# Fitting a minibinder to a bacterial CaMKII association-domain protein

The binder covers a patch of β-strands and the loops beside them, where nonpolar side chains lie among lysine, glutamate and arginine. This surface belongs to the target, a bacterial protein containing a calcium/calmodulin-dependent protein kinase II (CaMKII) association domain. The binder has 67 residues and meets it mainly through helix 2, helix 3 and the loop between them.

Target sequence: MSARSASLSIVFVLSTVLSACATTTTDDNVAKEQVAAATRAWIDAMSSHNQEQVLALYDPEAVLWGTTSPTIRDNPESVREYFNFLRTAPPYYKGILGEQRIRVHDDMAINTGTYTFVGPAVDAAGKPVSRPARFSFVYRYRNGRWLIVDHHSSAVPAPAAPTK

Starting binder: LVLYKDLSPEKQKKVKKGEAGEMFSEYVEELVDKYLPDPKDKEGRKQFNKESDAYAKQFDELMKKIQ

Co-folded model of the target and the binder:
Amino acid sequence: MSARSASLSIVFVLSTVLSACATTTTDDNVAKEQVAAATRAWIDAMSSHNQEQVLALYDPEAVLWGTTSPTIRDNPESVREYFNFLRTAPPYYKGILGEQRIRVHDDMAINTGTYTFVGPAVDAAGKPVSRPARFSFVYRYRNGRWLIVDHHSSAVPAPAAPTK
Amino acid sequence: LVLYKDLSPEKQKKVKKGEAGEMFSEYVEELVDKYLPDPKDKEGRKQFNKESDAYAKQFDELMKKIQ
Repeated sequence: MSARSASLSIVFVLSTVLSACATTTTDDNVAKEQVAAATRAWIDAMSSHNQEQVLALYDPEAVLWGTTSPTIRDNPESVREYFNFLRTAPPYYKGILGEQRIRVHDDMAINTGTYTFVGPAVDAAGKPVSRPARFSFVYRYRNGRWLIVDHHSSAVPAPAAPTK
Repeated sequence: LVLYKDLSPEKQKKVKKGEAGEMFSEYVEELVDKYLPDPKDKEGRKQFNKESDAYAKQFDELMKKIQ
């Protein structure tokens, strides 16, 4: 009884697997959710001021061009240095995710979007400065994880004076 | 100035992504003005974190529904 049931389950599982493997849409939706979760993990690590947690999200071969870096950072030591400021970030320093557009192709994914960081700088009145920025995160799926392999971030240009 | 959070759910679904992104940035600035005029105020930071987290989650969910 149980051997026959196990054999039938194996046959039906193989048929289901072939069908699931043929439908990339299901895999893409799961991958999009995973990439969204990886991006949220990045913003949460930044907002917790945890440099090591941030660095763990980057592939060892990642390239970073951060919002405040005049130069590309293309090795682990340089990427680590970019996030040194987190060790002394004030308690209000926080990132907030905005728009996200996730595209998945095989083991690669791109998340293009915006986030806003509050602080660490303050204005003359001591109120934290809100800094919107535009990002691209490129991920590669390795060993069951989506790791950042490329990250570009730039400040949103100041708006033009309003036209009446 | 009309903020994304102040639109009805039906209107939120109709706003284009570029417009929604601008409204998001404006709302974050409004939250900073309201809760963080003195960032040493722990209660202000707590309220800011609560409101910004709630908005970001709602915004992400609704942005997935607009084209």

All structures and binding effects described here are predicted by computer, not measured in a laboratory. Each mutant is made from the running best, initially the starting binder, and compared with it. Changes are always in the binder.

## K17R, G21S, D53E

What follows from K17R in helix 1, G21S in helix 2 and D53E in helix 3?

Result: Computed binding goes down, and the starting binder stays. R17 gains a salt bridge to target E99 but, like the lysine before it, lies near the positive target R101. S21 adds a hydrogen bond to target E99, and E53 preserves the salt bridge to target K94. These contacts look favorable and do not explain the decline.

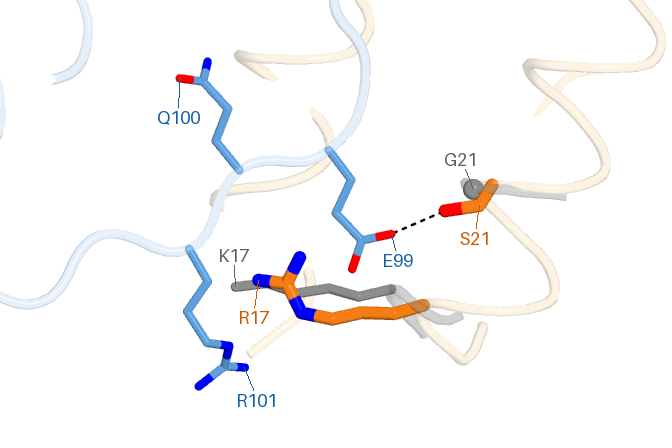
K17R and G21S, with old side chains in gray and new ones in orange, beside target E99, Q100 and R101 in blue. These views use one predicted model apiece and draw its polar contacts as dashes; the text goes by what most predictions agree on, which may be fewer bonds.

## N49S, F59R, D60P

How does the binder fare with N49S, F59R and D60P, all in helix 3?

Result: The predicted effect is strongly negative, and the mutant cannot be placed reliably on the target. Originally, binder F59 rests against target G98 and E99, while binder N49 and D60 graze target K94 and Q100, respectively. Losing the aromatic ring or putting proline in a helix could each be responsible.

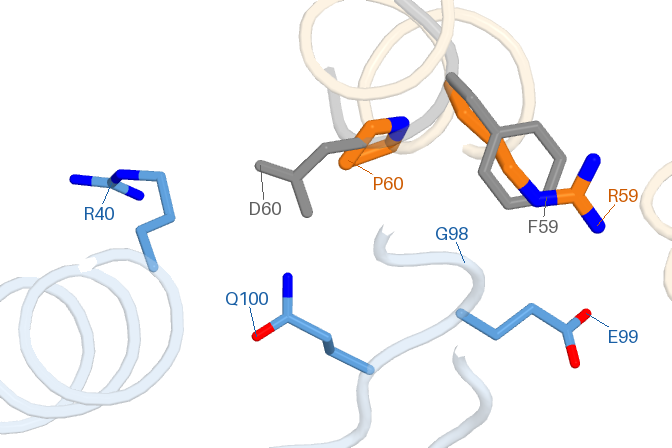
F59R and D60P with target R40, G98, E99 and Q100.

## F24M, L36W, R45V

What happens with F24M in helix 2, L36W in the loop and R45V in helix 3?

Result: Computed binding goes down sharply, leaving no dependable model of the complex. All the replaced residues meet the target: F24 at target I96, L97 and G98, L36 at target P128, and R45 at target P91 and Y92. Reshaping these supports together may spoil the fit.

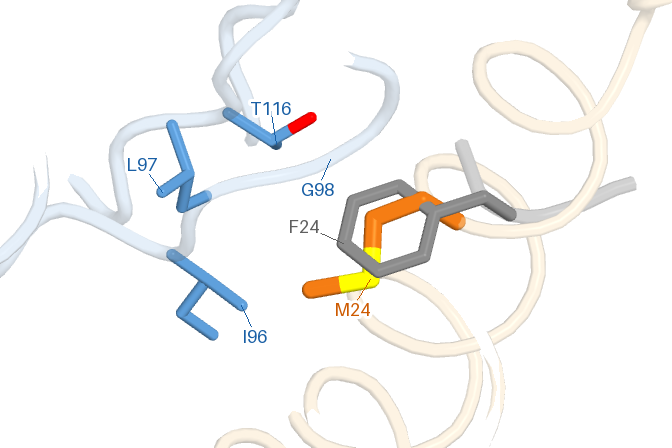
F24M beside target I96, L97, G98 and T116.

## S25N, E29D, V32I

What is the effect of S25N, E29D and V32I along helix 2?

Result: Computed binding goes up, and this mutant becomes the running best. Where S25 and E29 make only glancing contact, N25 hydrogen-bonds to target T116 and D29 to target S130. The larger I32 retains valine's contacts with target V118 and K127 and also reaches S130, although binder F24 loses target L97. Helix 2 seems to match the strands more closely, but no single change can be credited.

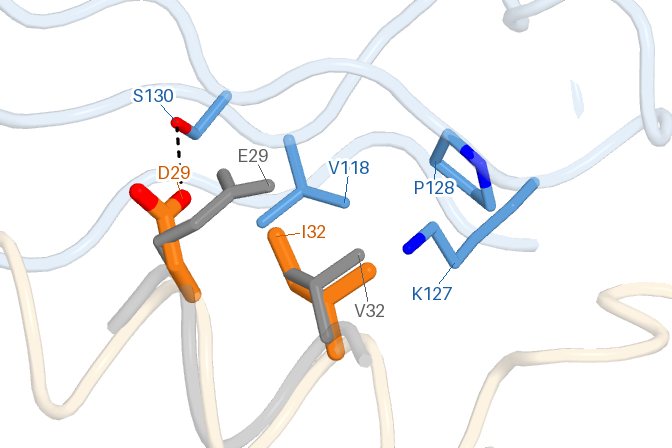
V32I and E29D with target V118, K127, P128 and S130.

## N25D, R45Y, Q67N

Do N25D in helix 2, R45Y in helix 3 and Q67N at the C-terminus alter predicted binding?

Result: They are expected to hurt greatly. D25 loses the hydrogen bond to target T116, and N67 loses the one to the backbone of target Q100. Y45 stays against target P91 and Y92 and adds a hydrogen bond to the P91 backbone, while binder N49 and S52 gain hydrogen bonds to target K94. The lost bonds may matter more than the new ones.

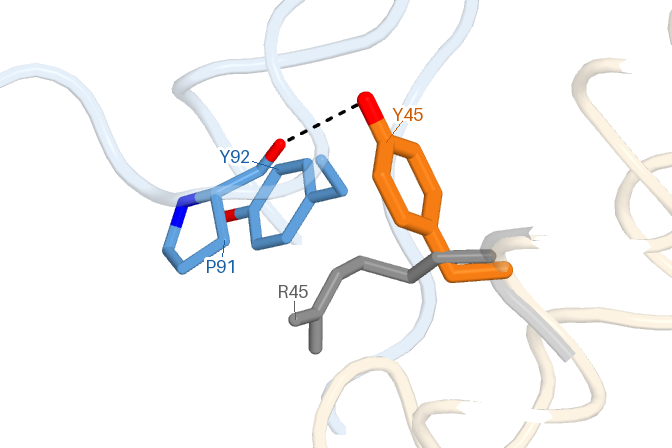
R45Y next to target P91 and Y92.

## V2L, P37A, I66V

What comes of V2L near the N-terminus, P37A in the loop and I66V in helix 3?

Result: The predicted effect is positive, and all three changes join the running best. Binder positions 2 and 66 have no stable target contact before or after, and A37, like proline, only skims target G126 and K127. Elsewhere, binder F24 regains target L97, binder K17 is no longer close to the like-charged target R101, and binder M63 loosens from target E99. The gain may be indirect, since the changed residues' own contacts do not explain it.

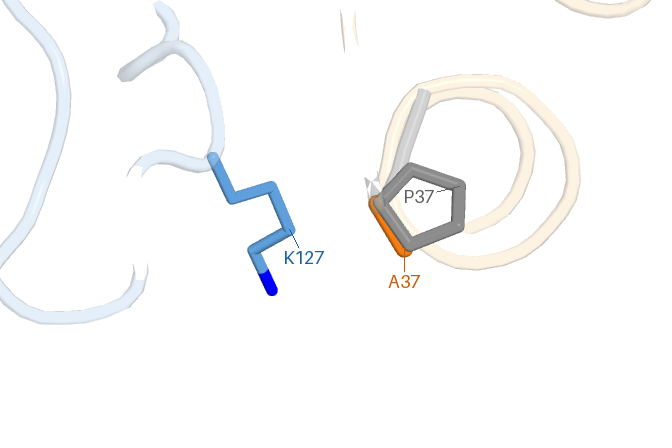
P37A near target K127.

## V28A, D33R, A56Y

How do V28A and D33R in helix 2 combine with A56Y in helix 3?

Result: Computed binding goes far down, with no trustworthy placement of the binder. In the running best, V28 contacts target I96, D33 forms a salt bridge with target K127, and A56 brushes target I96 and L97. Plausibly, alanine leaves a gap, arginine repels the lysine, or tyrosine lacks room.

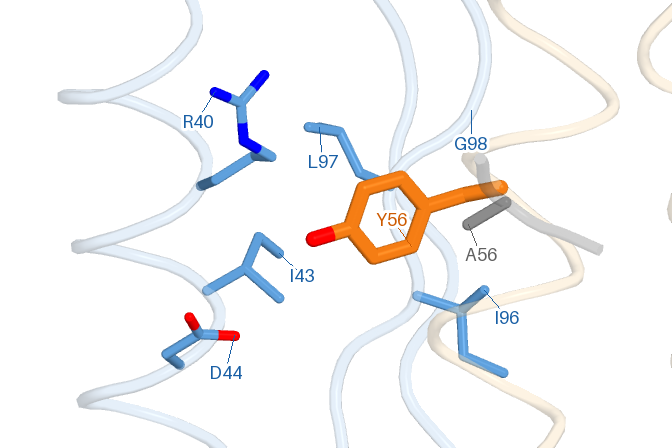
A56Y, laid onto the earlier design's pose, with target R40, I43, D44, I96, L97 and G98.

## V28A, L36I, P39L

What if V28A comes instead with the loop changes L36I and P39L?

Result: This set is expected to hurt severely, and the bound arrangement is uncertain. Beforehand, binder V28 meets target I96, binder L36 meets target P128, and binder P39 nestles among target Y92, G126 and P128. The replacements are all nonpolar, which suggests that size and shape matter here too.

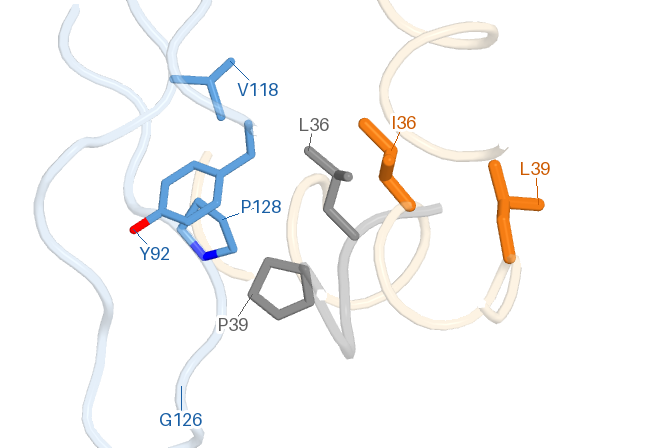
P39L and L36I, superimposed on the earlier design's pose, with target Y92, V118, G126 and P128.

## V28I, P39L, M63R

Where do V28I in helix 2, P39L in the loop and M63R in helix 3 lead?

Result: The predicted effect is large and negative. I28 still contacts target I96, but L39 keeps only target Y92, losing G126 and P128, and binder F24 loses target L97. R63 gains a salt bridge to target E99 while approaching the positive target R101. Proline's compact ring may suit the target's loops better than leucine, and repulsion may offset the new bridge.

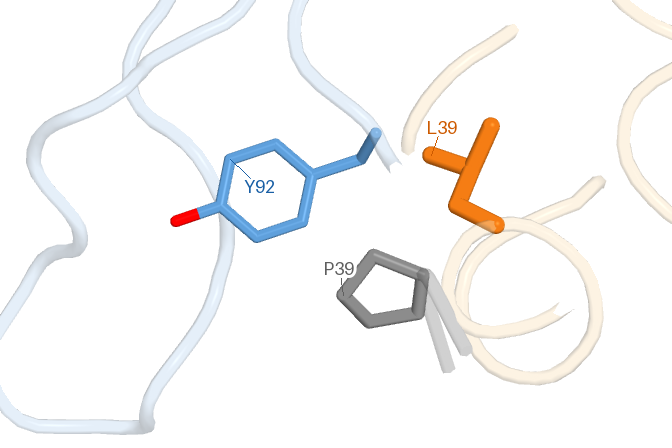
P39L beside target Y92, with the old binder laid onto the new pose.

## L36A, A37V, R45K

What do the loop changes L36A and A37V do alongside R45K in helix 3?

Result: Computed binding goes down steeply, and no convincing complex emerges. Alanine may be too short to replace binder L36 against target P128. Lysine keeps the charge of binder R45 but perhaps not its fit against target P91 and Y92, while V37 adds bulk at a marginal contact. Their shares of the loss cannot be separated.

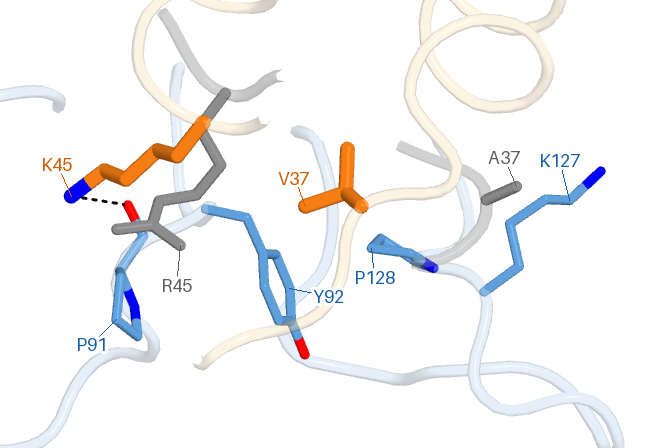
R45K and A37V with target P91, Y92, K127 and P128.

## V28W, P39I, R45V

How does the binder respond to V28W in helix 2, P39I in the loop and R45V in helix 3?

Result: The changes are expected to hurt substantially. W28 extends beyond target I96 to K94 and V118, I39 keeps target Y92 and P128 but loses G126, and V45 retains target P91 and Y92. Despite gains elsewhere, including a salt bridge from binder D60 to target R40, binder F24 loses target L97 and G98, and binder F48 loses target I96. Tryptophan may be crowding these phenylalanines off the strand.

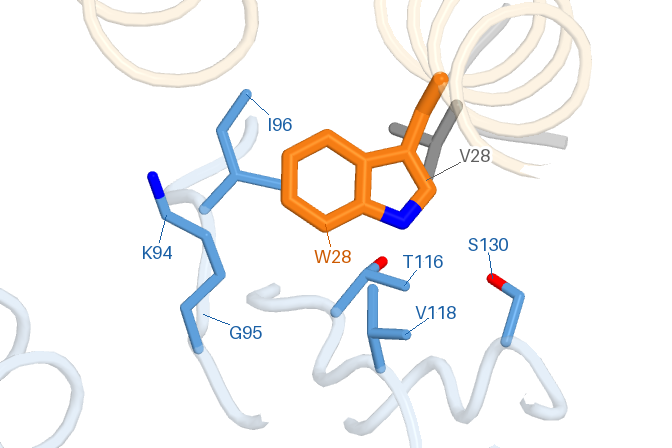
V28W among target K94, G95, I96, T116, V118 and S130.

## A20D, N49Y, Q67L

What is predicted for A20D in helix 2, N49Y in helix 3 and Q67L at the C-terminus?

Result: Computed binding goes down a long way, and the binder's position is unresolved. In the running best, A20 has no lasting target contact, N49 lies against target K94, and Q67 lies against target R101. Tyrosine's bulk or leucine's nonpolar tip may suit those sites poorly, but the cause remains open.

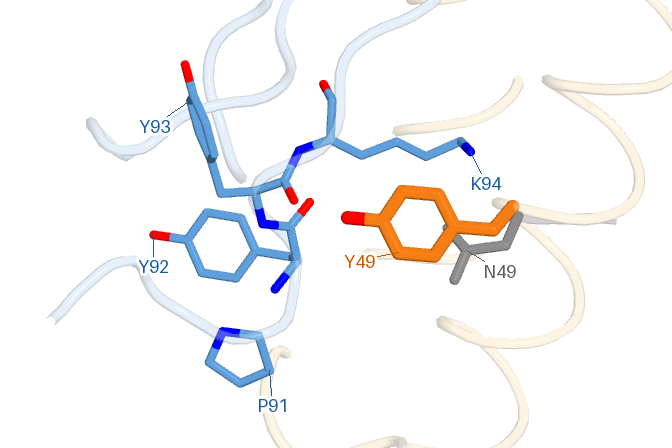
N49Y, overlaid on the earlier design's pose, with target P91, Y92, Y93 and K94.

## A20R, D33Q, L36W

What happens when A20R and D33Q in helix 2 accompany L36W in the loop?

Result: The predicted effect is heavily negative. R20 gains a salt bridge to target E99 but sits near target R101. Q33 trades the salt bridge to target K127 for a hydrogen bond. W36 spreads from target P128 onto Y92 and K127, while binder I32 loses target V118, K127 and S130. The large ring may win its contacts at the expense of helix 2.

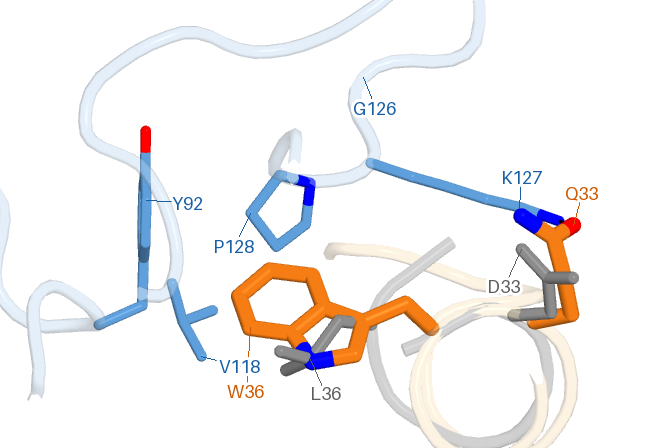
L36W and D33Q with target Y92, V118, G126, K127 and P128.

## A37Q, N49Y, K64Y

How does a mutant with A37Q in the loop and N49Y and K64Y in helix 3 compare?

Result: Computed binding goes down markedly. Q37, like alanine, makes only faint contact. Y49 stays against target K94 and adds hydrogen bonds to the backbone of target P91 and Y93. Y64 gives up the lysine's salt bridge to target E33 and finds no steady partner. That loss, or the strain of accommodating Y49, may outweigh the new bonds.

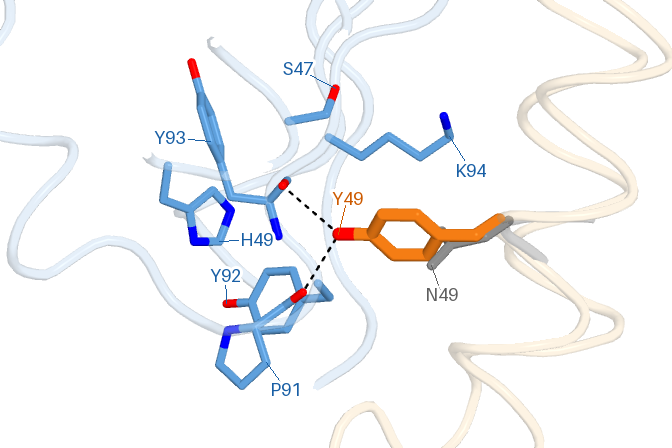
Binder N49Y with target S47, H49, P91, Y92, Y93 and K94.

## A20P, I32V, S52L

What results from A20P and I32V in helix 2 together with S52L in helix 3?

Result: They are expected to hurt a great deal. V32 loses target S130, and P20, still without stable target contact, could distort its helix. L52 touches target K94 as well as I96, but binder V28 and F48 both lose target I96, and F48 also loses target K94. Leucine may act as a wedge where serine lets its neighbors sit close.

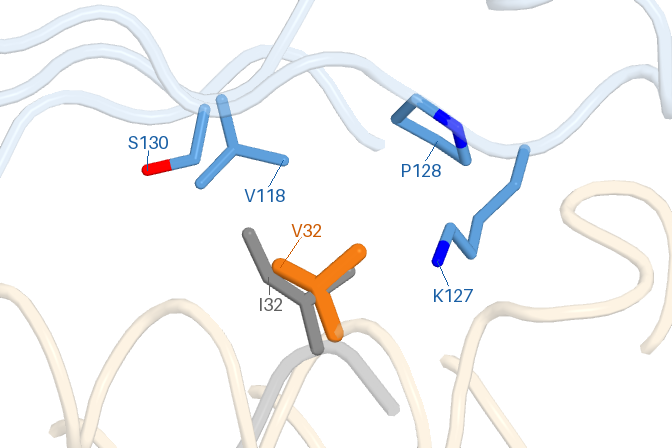
I32V beside target V118, K127, P128 and S130.

## D29N, R45I, N49D

What is the outcome of D29N in helix 2 with R45I and N49D in helix 3?

Result: Computed binding is about unchanged, and the running best stays. N29 preserves the hydrogen bond to target S130, I45 still rests on target P91 and Y92, and D49 turns a packing contact with target K94 into a salt bridge. Charge at binder positions 29 and 45 may be dispensable, although gains and losses could be cancelling.

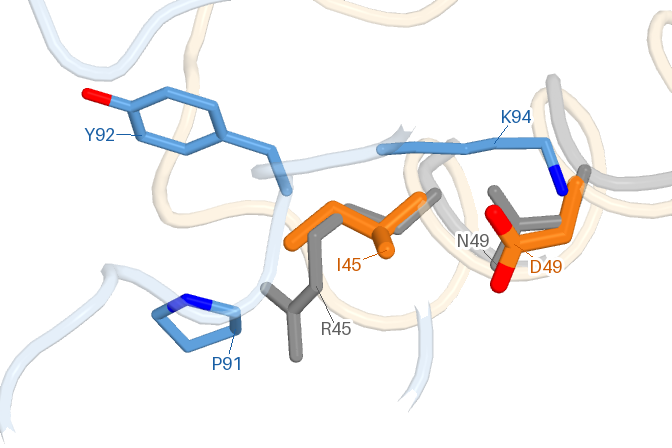
R45I and N49D with target P91, Y92 and K94.

## K16L, F24H, N49D

What if N49D is combined with K16L in helix 1 and F24H in helix 2?

Result: The predicted effect is negative. Binder position 16 has no steady target contact either way. D49 forms a salt bridge and a backbone hydrogen bond with target K94, which also gains a hydrogen bond from binder S52. H24 keeps target G98 and hydrogen-bonds to the backbone of target L97, but loses phenylalanine's packing against I96 and L97. The more polar ring probably covers this strand less well, though its effect is not isolated.

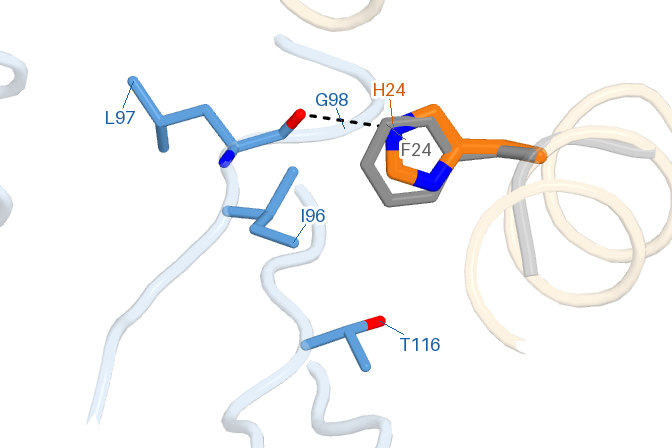
F24H against target I96, L97, G98 and T116.

## What this target wants from a binder

The overall best design carries V2L, S25N, E29D, V32I, P37A and I66V. Its computed binding is far above that of the start, and its interface is predicted with confidence.

Final binder: LLLYKDLSPEKQKKVKKGEAGEMFNEYVDELIDKYLADPKDKEGRKQFNKESDAYAKQFDELMKKVQ

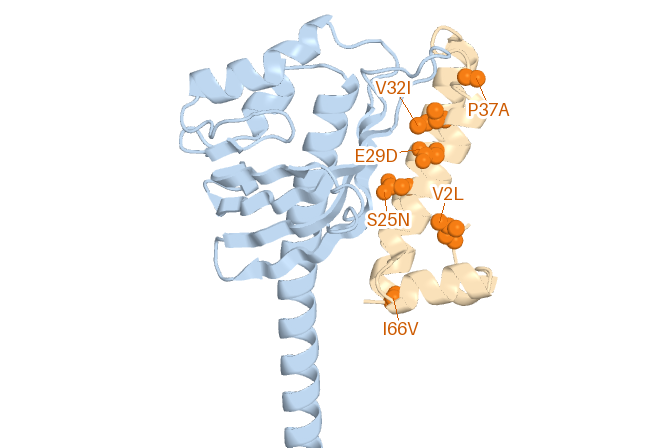
The whole final complex, with the target in pale blue, the binder in pale orange and side chains that differ from the start as orange spheres.

The predictions favor a closely fitted, mostly nonpolar center around target I96, formed by phenylalanines at binder positions 24 and 48, a modest valine at 28 and a small serine at 52. Binder I32 extends this over target V118, and binder F59 covers target G98 and E99. Against the target's loops, they favor leucine at binder position 36, proline at 39 and a side chain at 45 that lies along target P91 and Y92, such as arginine or possibly isoleucine.

Around the rim, the favored design offers short hydrogen-bonding side chains: asparagine at 25 for target T116, and aspartate or perhaps asparagine at 29 for target S130. It also pairs opposite charges, with binder D33 facing target K127, binder D53 facing target K94 and binder K64 facing target E33.

The predictions disfavor mutants with much bulkier residues at binder positions 28, 36, 49 or 52, alanine at 28 or 36, replacements for F24 or P39, new prolines in helices, or arginines that reach target E99 beside R101. Because the changes come in groups, these lessons about single positions are inferences. The recurring pattern is that added contacts do not raise computed binding when the central packing is disrupted.